# Side-chain replacements in a minibinder against bacterial ATPase P

Target, bacterial ATPase P: MIRIDIPGYRTLNLQHLVLDYNGTLACDGQLISELIPPLRQLADNLTLHVITADTHGSAAQQLAAVSARLEVLEPNNQDVGKQRFIHQLGHDNCAAIGNGYNDHLMLRDAALGLAVIGPEAAATIALNAADTVCLSCYEALELLLRPTRLIATLRR

Starting binder: DIEFFSDETLRRLMRAIMRAIRRVLRRGGSGANREELRVLLRQYNALKRELKYREREKKKKKSR

The predicted pose of the binder on its target:
């Protein structure tokens, strides 16, 4: 669990980190290897969930070095599927990171929604739904690892 | 200063900044484009933070 008190914004009690795979953790289907160390560090205090439509284990193989749960969603209505998953975990205890159209409901409903521009294009609806927008997934993970930065970003 | 703008003004500014962000994204990635995005995102995030704060304050008043 990561507890963060953000004055004038919210107290966060995060138990779960939910991450979209393609466009967020991966570029052109390849895991961005620079993300492995911060992901491993976050796994010490959060349960990591990686959401993908990929049923054949490419994401699982690339995430082998990270203690993360892989959640495979059906290809239809992925936005609602991601939203439902966050609610099943207890959305008030979740941080979520995403970049695409199908992330907007998850980002809106999580206790902390972080949208990333990433190496692939980001959907405007996801950028609008999130609590804050980062230029990269690495920067988003760093906000979670360094709560002082997150507080400075969101506090009043 | 942004705390003194109306909700409507904040939303208009966010829409204008979002249009600028989309133009930069369409041009593709370069060092100069990333710095322009960083400036735009700081502005966008500041406005977003203010609107979300106002929405939370409205919820508190309704729940009392």
């Amino acid at each position: 669990m990561i507890r963060i008190d953000i004055p004038g914004y919210r107290t966060l009690n995060l138990q779960h980190l939910v991450l979209d795979y393609n466009g967020t953790l991966a570029c052109d289907g390849q895991l961005i290897s620079e993300l492995i160390p911060p992901l491993r560090q976050l796994a010490d205090n959060l349960t990591l969930h990686v959401i993908t439509a990929d049923t054949h284990g490419s994401a699982a193989q690339q995430l082998a070095a990270v203690s993360a749960r892989l959640e495979v969603l059906e290809p239809n209505n992925q936005d609602v599927g991601k939203q439902r998953f966050i609610h099943q975990l207890g959305h008030d205890n979740c941080a979520a990171i995403g970049n695409g159209y199908n992330d907007h409901l998850m980002l809106r409903d999580a206790a902390l929604g972080l949208a990333v521009i990433g190496p692939e294009a980001a959907a405007t609806i996801a950028l609008n739904a999130a609590d804050t927008v980062c230029l990269s997934c690495y920067e988003a993970l760093e906000l979670l690892l360094r709560p002082t930065r997150l507080i400075a970003t969101l506090r009043r | 200063d942004i705390e003194f703008f109306s909700d409507e003004t904040l939303r208009r500014l966010m829409r204008a900044i979002m249009r600028a962000i989309r133009r930069v994204l369409r041009r593709g990635g370069s060092g100069a484009n990333r710095e322009e995005l960083r400036v735009l995102l700081r502005q966008y995030n500041a406005l977003k933070r203010e609107l979300k704060y106002r929405e939370r304050e409205k919820k508190k008043k309704k729940s009392r």

None of these binders was made or assayed; all structures and effects on binding are predictions.

## The second helix and its flanks

In step 1, the binder replacement K48M was predicted to weaken binding. K48, on the second helix, had hydrogen-bonded to the backbone of target L127, N128 and A130 and rested against D131, whereas methionine only grazed them. The loss probably arose because a lysine ammonium group can donate hydrogen bonds to clustered backbone carbonyls and a methionine side chain cannot. The starting binder remained the parent sequence.

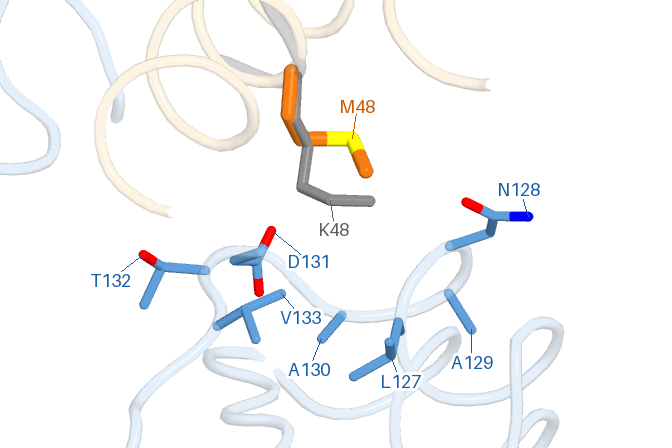
K48M, with the old side chain in gray, the new one in orange and target residues L127 to V133 in blue. Dashes in these pictures mark polar contacts in a single prediction; the text follows the consensus of the predictions, so the two can differ.

In step 2, the computed effect of Y53H, judged against the parent sequence, was neutral. Histidine lay against target R156 as tyrosine had, suggesting that a smaller ring could serve, and binder K52 gained contact with target Y9. The replacement was not kept.

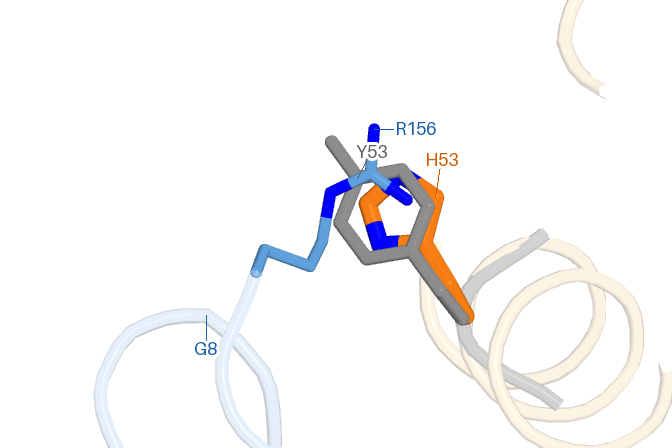
Y53H beside target G8 and R156.

Step 3 introduced Y53W, which was expected to come out level with the parent sequence if tested. The larger ring also leaned on target R156, so the site appeared to accept aromatic side chains of several sizes. Tyrosine was retained.

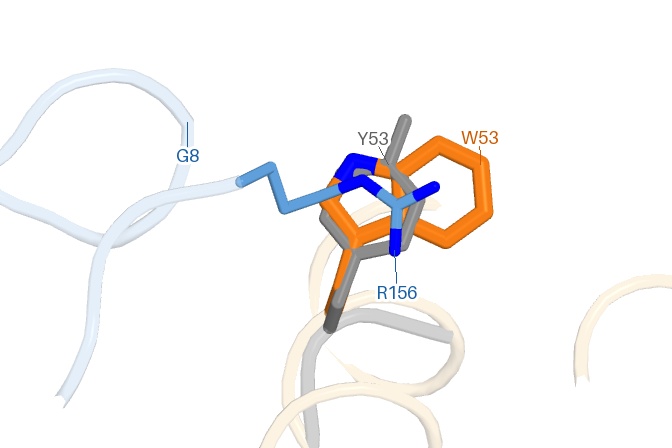
Y53W beside target G8 and R156.

With Y44N in step 4, the modelled interaction was undermined. Tyrosine had hydrogen-bonded to target N128 and covered V133, but asparagine made no lasting contact, probably being too short and polar for this partly nonpolar patch. Binder K48 also shifted its packing from target D131 to N128. The replacement was discarded.

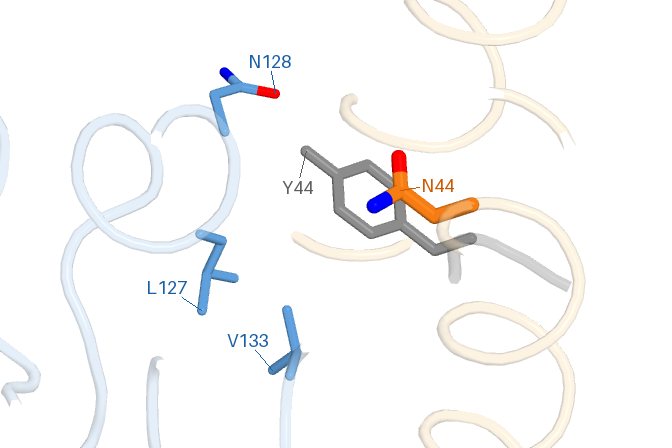
Y44N with target L127, N128 and V133.

Step 5 combined L41I, Y44F and E50N, and predicted binding held. Isoleucine kept target V133 and L135 while exchanging C134 for I117. Phenylalanine gave up the hydrogen bond to target N128 but sat against L127 and V133, and N50 lost the salt bridge to target R156. Neither polar contact seemed essential, although opposing effects may have cancelled. The parent sequence was unchanged.

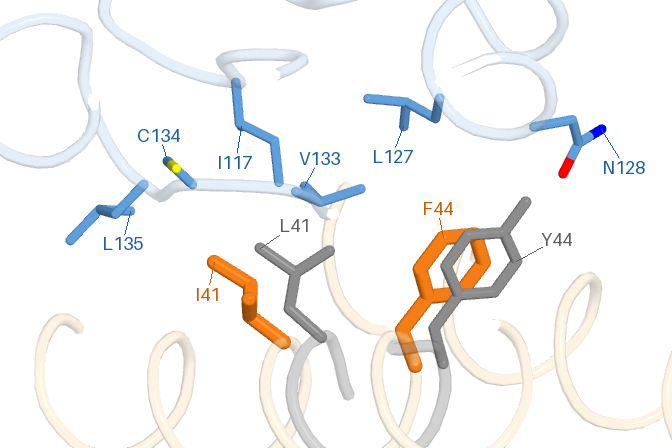
L41I and Y44F with target I117, L127, N128 and V133 to L135.

In step 6, the predicted outcome of R56A for engagement of the target was no change. Arginine had hydrogen-bonded to the backbone of target G8 and lain along Y9. Alanine did neither, which implied that these contacts brought little net benefit. The replacement was not adopted.

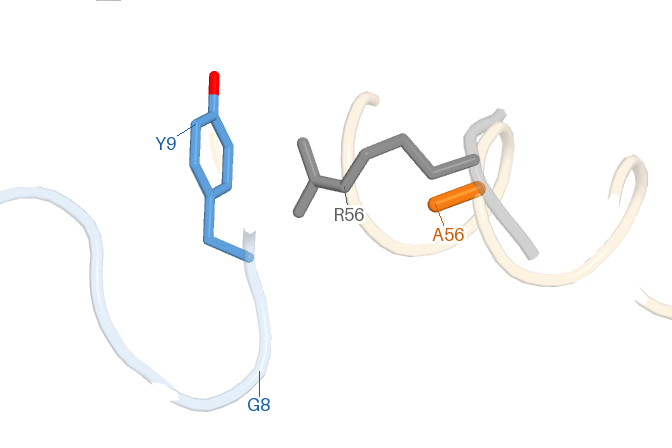
R56A near target G8 and Y9.

In step 7, R49K was predicted to strengthen binding. Both side chains contacted target L154, but the backbone hydrogen bond moved from T153 to R155. The compact ammonium group may have fitted this stretch of target backbone better than the broad guanidinium, while preserving the charge. R49K entered the parent sequence.

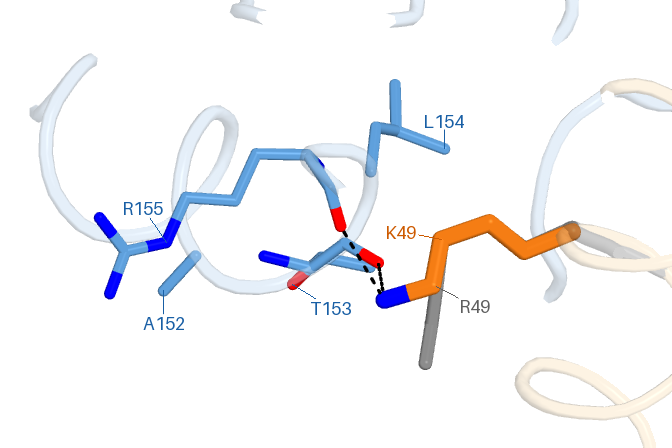
R49K with target A152, T153, L154 and R155.

## The first helix and the rim of the interface

Judged against that parent sequence, the computed effect of R22M in step 8 was an improvement. R22, on the first helix, had hydrogen-bonded to target T124 in the starting model and to the backbone of A122 in the parent. Methionine instead nestled against T124, and this nonpolar contact may have avoided the cost of partly desolvating a charge. R22M was carried forward.

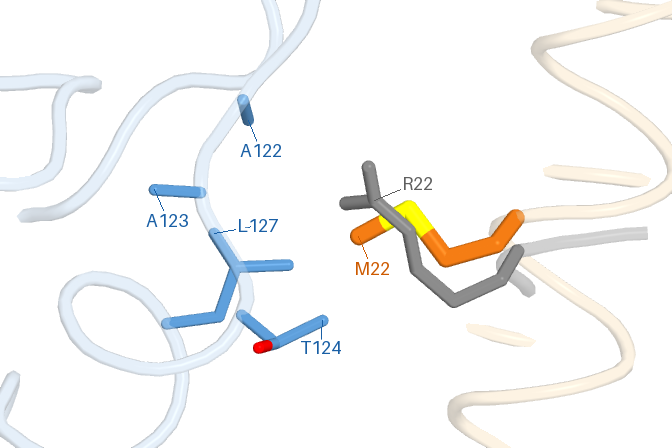
R22M with target A122, A123, T124 and L127.

Q43R, in step 9, was expected to test level with the parent sequence. Neither side chain at this second-helix position engaged the target consistently, so the added charge presumably had no partner there. Glutamine was retained.

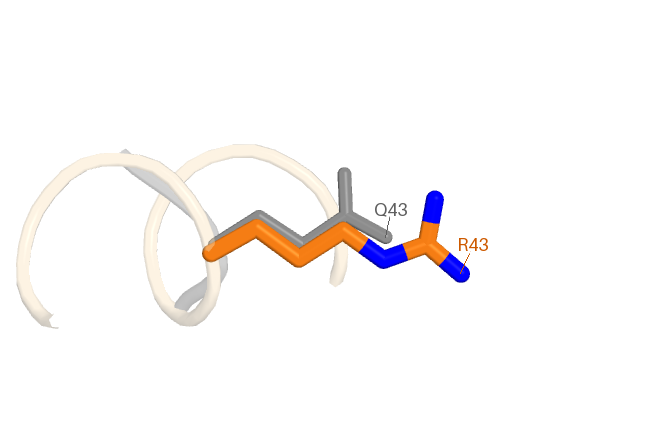
Q43R, with no target residue near enough to be drawn.

Step 10 brought together M22S, R34F and R56M, which undermined the modelled interaction. Serine lost the contact of M22 with target T124. On the second helix, R34 had skimmed target L135 and S136, and phenylalanine skimmed only L135. M56 stayed on target Y9 without the hydrogen bond to G8, and binder K48 lost its packing against target A130. Reduced contact at T124 was a plausible contributor, but no single replacement could be blamed. All three were dropped.

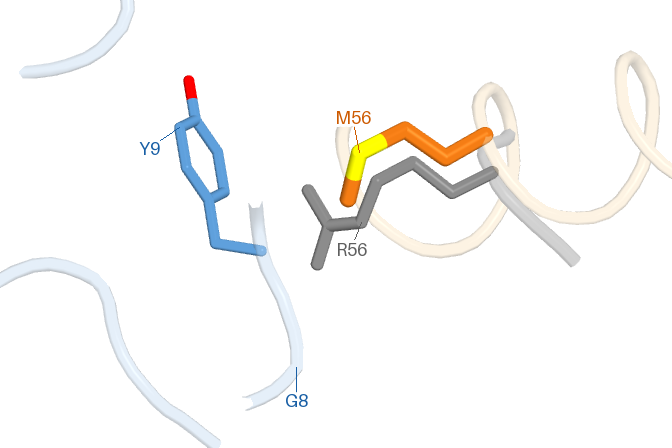
R56M near target G8 and Y9.

Step 11 concerned E50W alone, and predicted binding worsened. The salt bridge to target R156 gave way to a glancing contact. Binder K49 gained packing with target Y9 and binder K52 a hydrogen bond to the target A129 backbone, while binder R56 lost its bond to target G8. Because E50N had been tolerated within step 5, the bulk of tryptophan may have mattered in addition to the missing charge. Glutamate was kept.

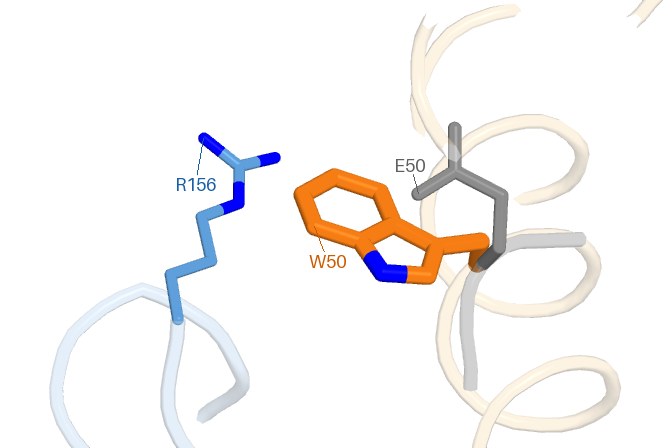
E50W beside target R156.

In step 12, the predicted outcome of M18F, R34K and E50D was a large loss of engagement. On the first helix, M18 had spanned target T124 and L127, whereas phenylalanine kept only L127. K34 had no persistent partner, and the shorter D50 scarcely reached target R156.

Elsewhere, binder M22 left target T124, and binder R38 lost both its packing with target L135 and its salt bridge to E139. New contacts from binder L41, K49 and K52 to target C134, Y9 and A129, respectively, did not compensate. Such scattered changes suggested that the binder had shifted, though the cause was not isolated. The set was rejected.

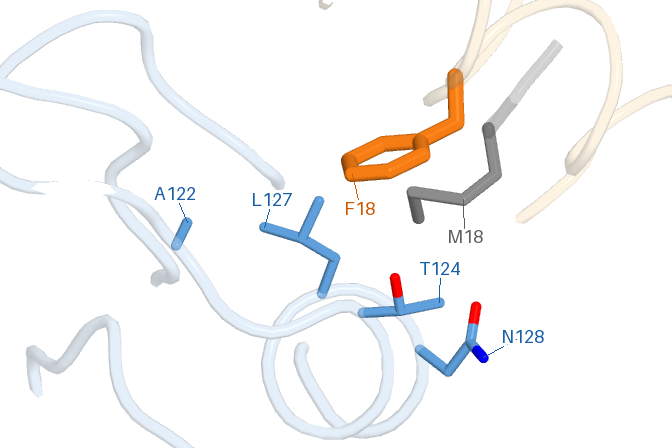
M18F with target A122, T124, L127 and N128.

In step 13, R34M was predicted to make binding weaker. Methionine settled against target L135, where arginine had only brushed L135 and S136, so the contacts did not explain the result. A longer-range benefit of the arginine side chain was possible but unproven. R34 stayed.

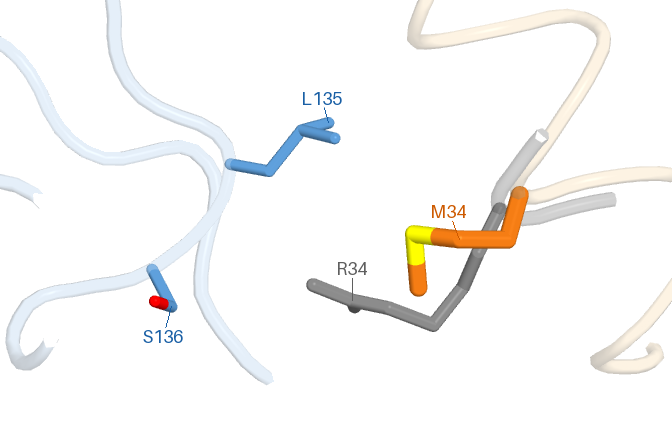
R34M beside target L135 and S136.

In step 14, the computed effect of M14E relative to the parent sequence was neutral. This first-helix position went from no stable contact to a faint one with target N128. Binder Y44 moved its hydrogen bond from target N128 to the L127 backbone, and binder K48 lost packing against target A130 and D131, apparently at little net cost. The replacement was not kept.

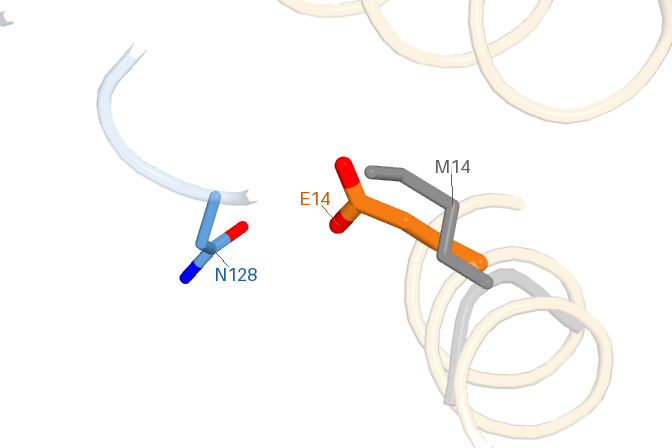
M14E near target N128.

## The nonpolar surface around target L127, V133 and L135

Step 15 combined I21T, R34K and L41F, which were expected to fall far behind the parent sequence if tested. In the parent, binder L41 had rested on target V133 and L135, binder R34 had made only marginal contact, and binder I21 had made no lasting contact. The variant could not be placed reliably on the target, so its contacts could not be read. Phenylalanine might have crowded the interface, or threonine might have unsettled the first helix, but neither idea was tested separately. The set was discarded.

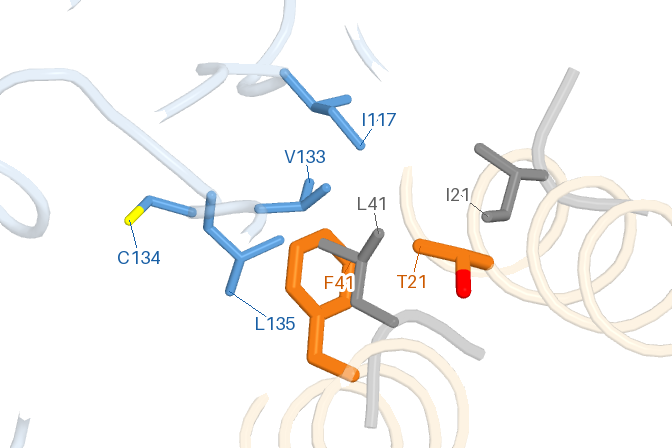
L41F and I21T with target I117, V133, C134 and L135.

With L41V, Y44L and R56L in step 16, the modelled interaction was reinforced. Valine preserved the contacts with target V133 and L135. L44 lost the hydrogen bond to target N128 and only brushed L127 and V133, which tyrosine had covered. L56 remained on target Y9 without bonding to G8.

Binder M18 and K48 gained packing with target N128 and V133, respectively, and binder K49 added a hydrogen bond to the target T153 backbone. The salt bridge from binder R38 to target E139 disappeared, as did packing of binder K48 and K52 against target A130 and D131. Smaller nonpolar side chains may have let the helix seat more favorably, but the gain could be assigned only to the set. All three joined the parent sequence.

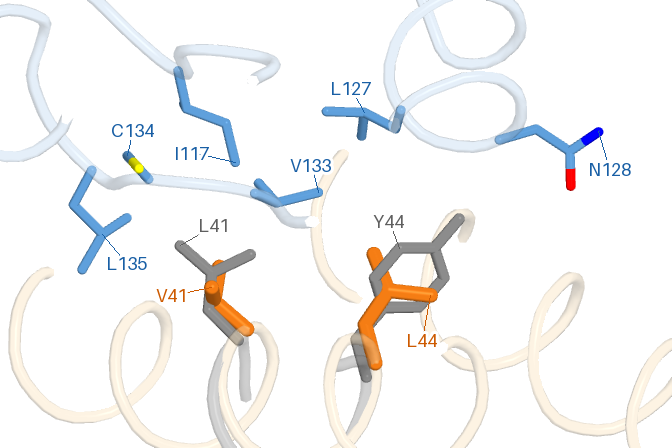
L41V and Y44L with target I117, L127, N128 and V133 to L135.

Step 17 comprised R11E, M18I and E57D, and predicted binding held. Binder position 11 had no steady partner before or after, and I18 met target T124, L127 and N128 as methionine had. Unlike E57, D57 formed a salt bridge with target R156, while binder E50 lost its own, suggesting that one carboxylate stood in for another. Binder N45 lost a hydrogen bond to target T132, and binder K48 its packing with target V133. The set was not adopted.

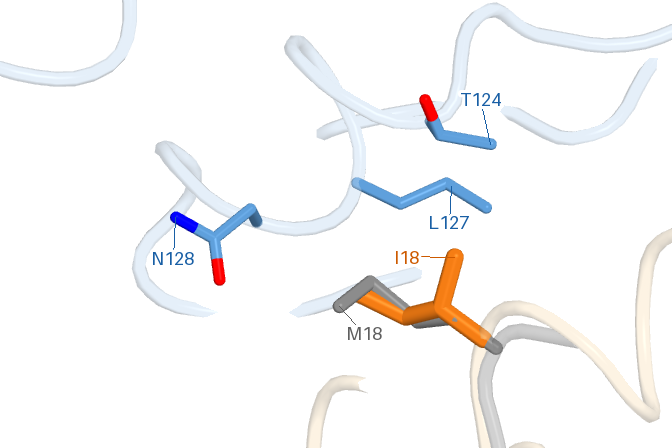
M18I with target T124, L127 and N128.

## The interface as a whole

The best design came from step 16. It carried R22M, L41V, Y44L, R49K and R56L, had a confidently modelled interface, and was predicted to bind far better than the starting binder.

Final binder: DIEFFSDETLRRLMRAIMRAIMRVLRRGGSGANREELRVLVRQLNALKKELKYRELEKKKKKSR

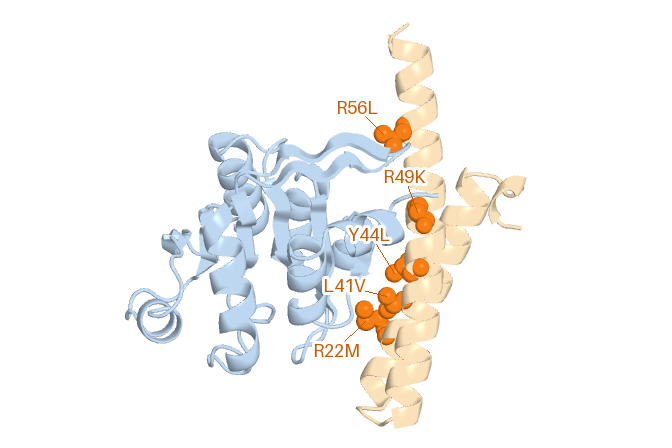
The final complex, with the target in pale blue, the binder in pale orange and side chains that differ from the start as orange spheres.

The predictions favored a binder that offered hydrogen bonds to exposed target backbone. Lysine suited binder position 48, against target L127, N128 and A130, and position 49, against target T153 and R155. Binder N45 bonded to target T132 and V133, although it was never varied.

Around these polar contacts, the predictions favored nonpolar side chains of modest size: methionine at binder position 22, methionine or possibly isoleucine at 18 over target T124 and L127, and the binder combination of V41, L44 and L56, with V41 on target V133 and L135 and L56 on target Y9. Binder L25 and R38, also unvaried, covered target I117 and L135. Target R156 was served by an aromatic ring at binder position 53 and a carboxylate at 50, or perhaps 57, though the salt bridge did not appear indispensable.

The predictions disfavored removing the hydrogen-bond donor at binder position 48 and placing a short polar residue at 44, tryptophan at 50 or methionine at 34. Phenylalanine at 18 or 41, lysine at 34 and serine at 22 also warranted caution, but appeared only alongside other replacements.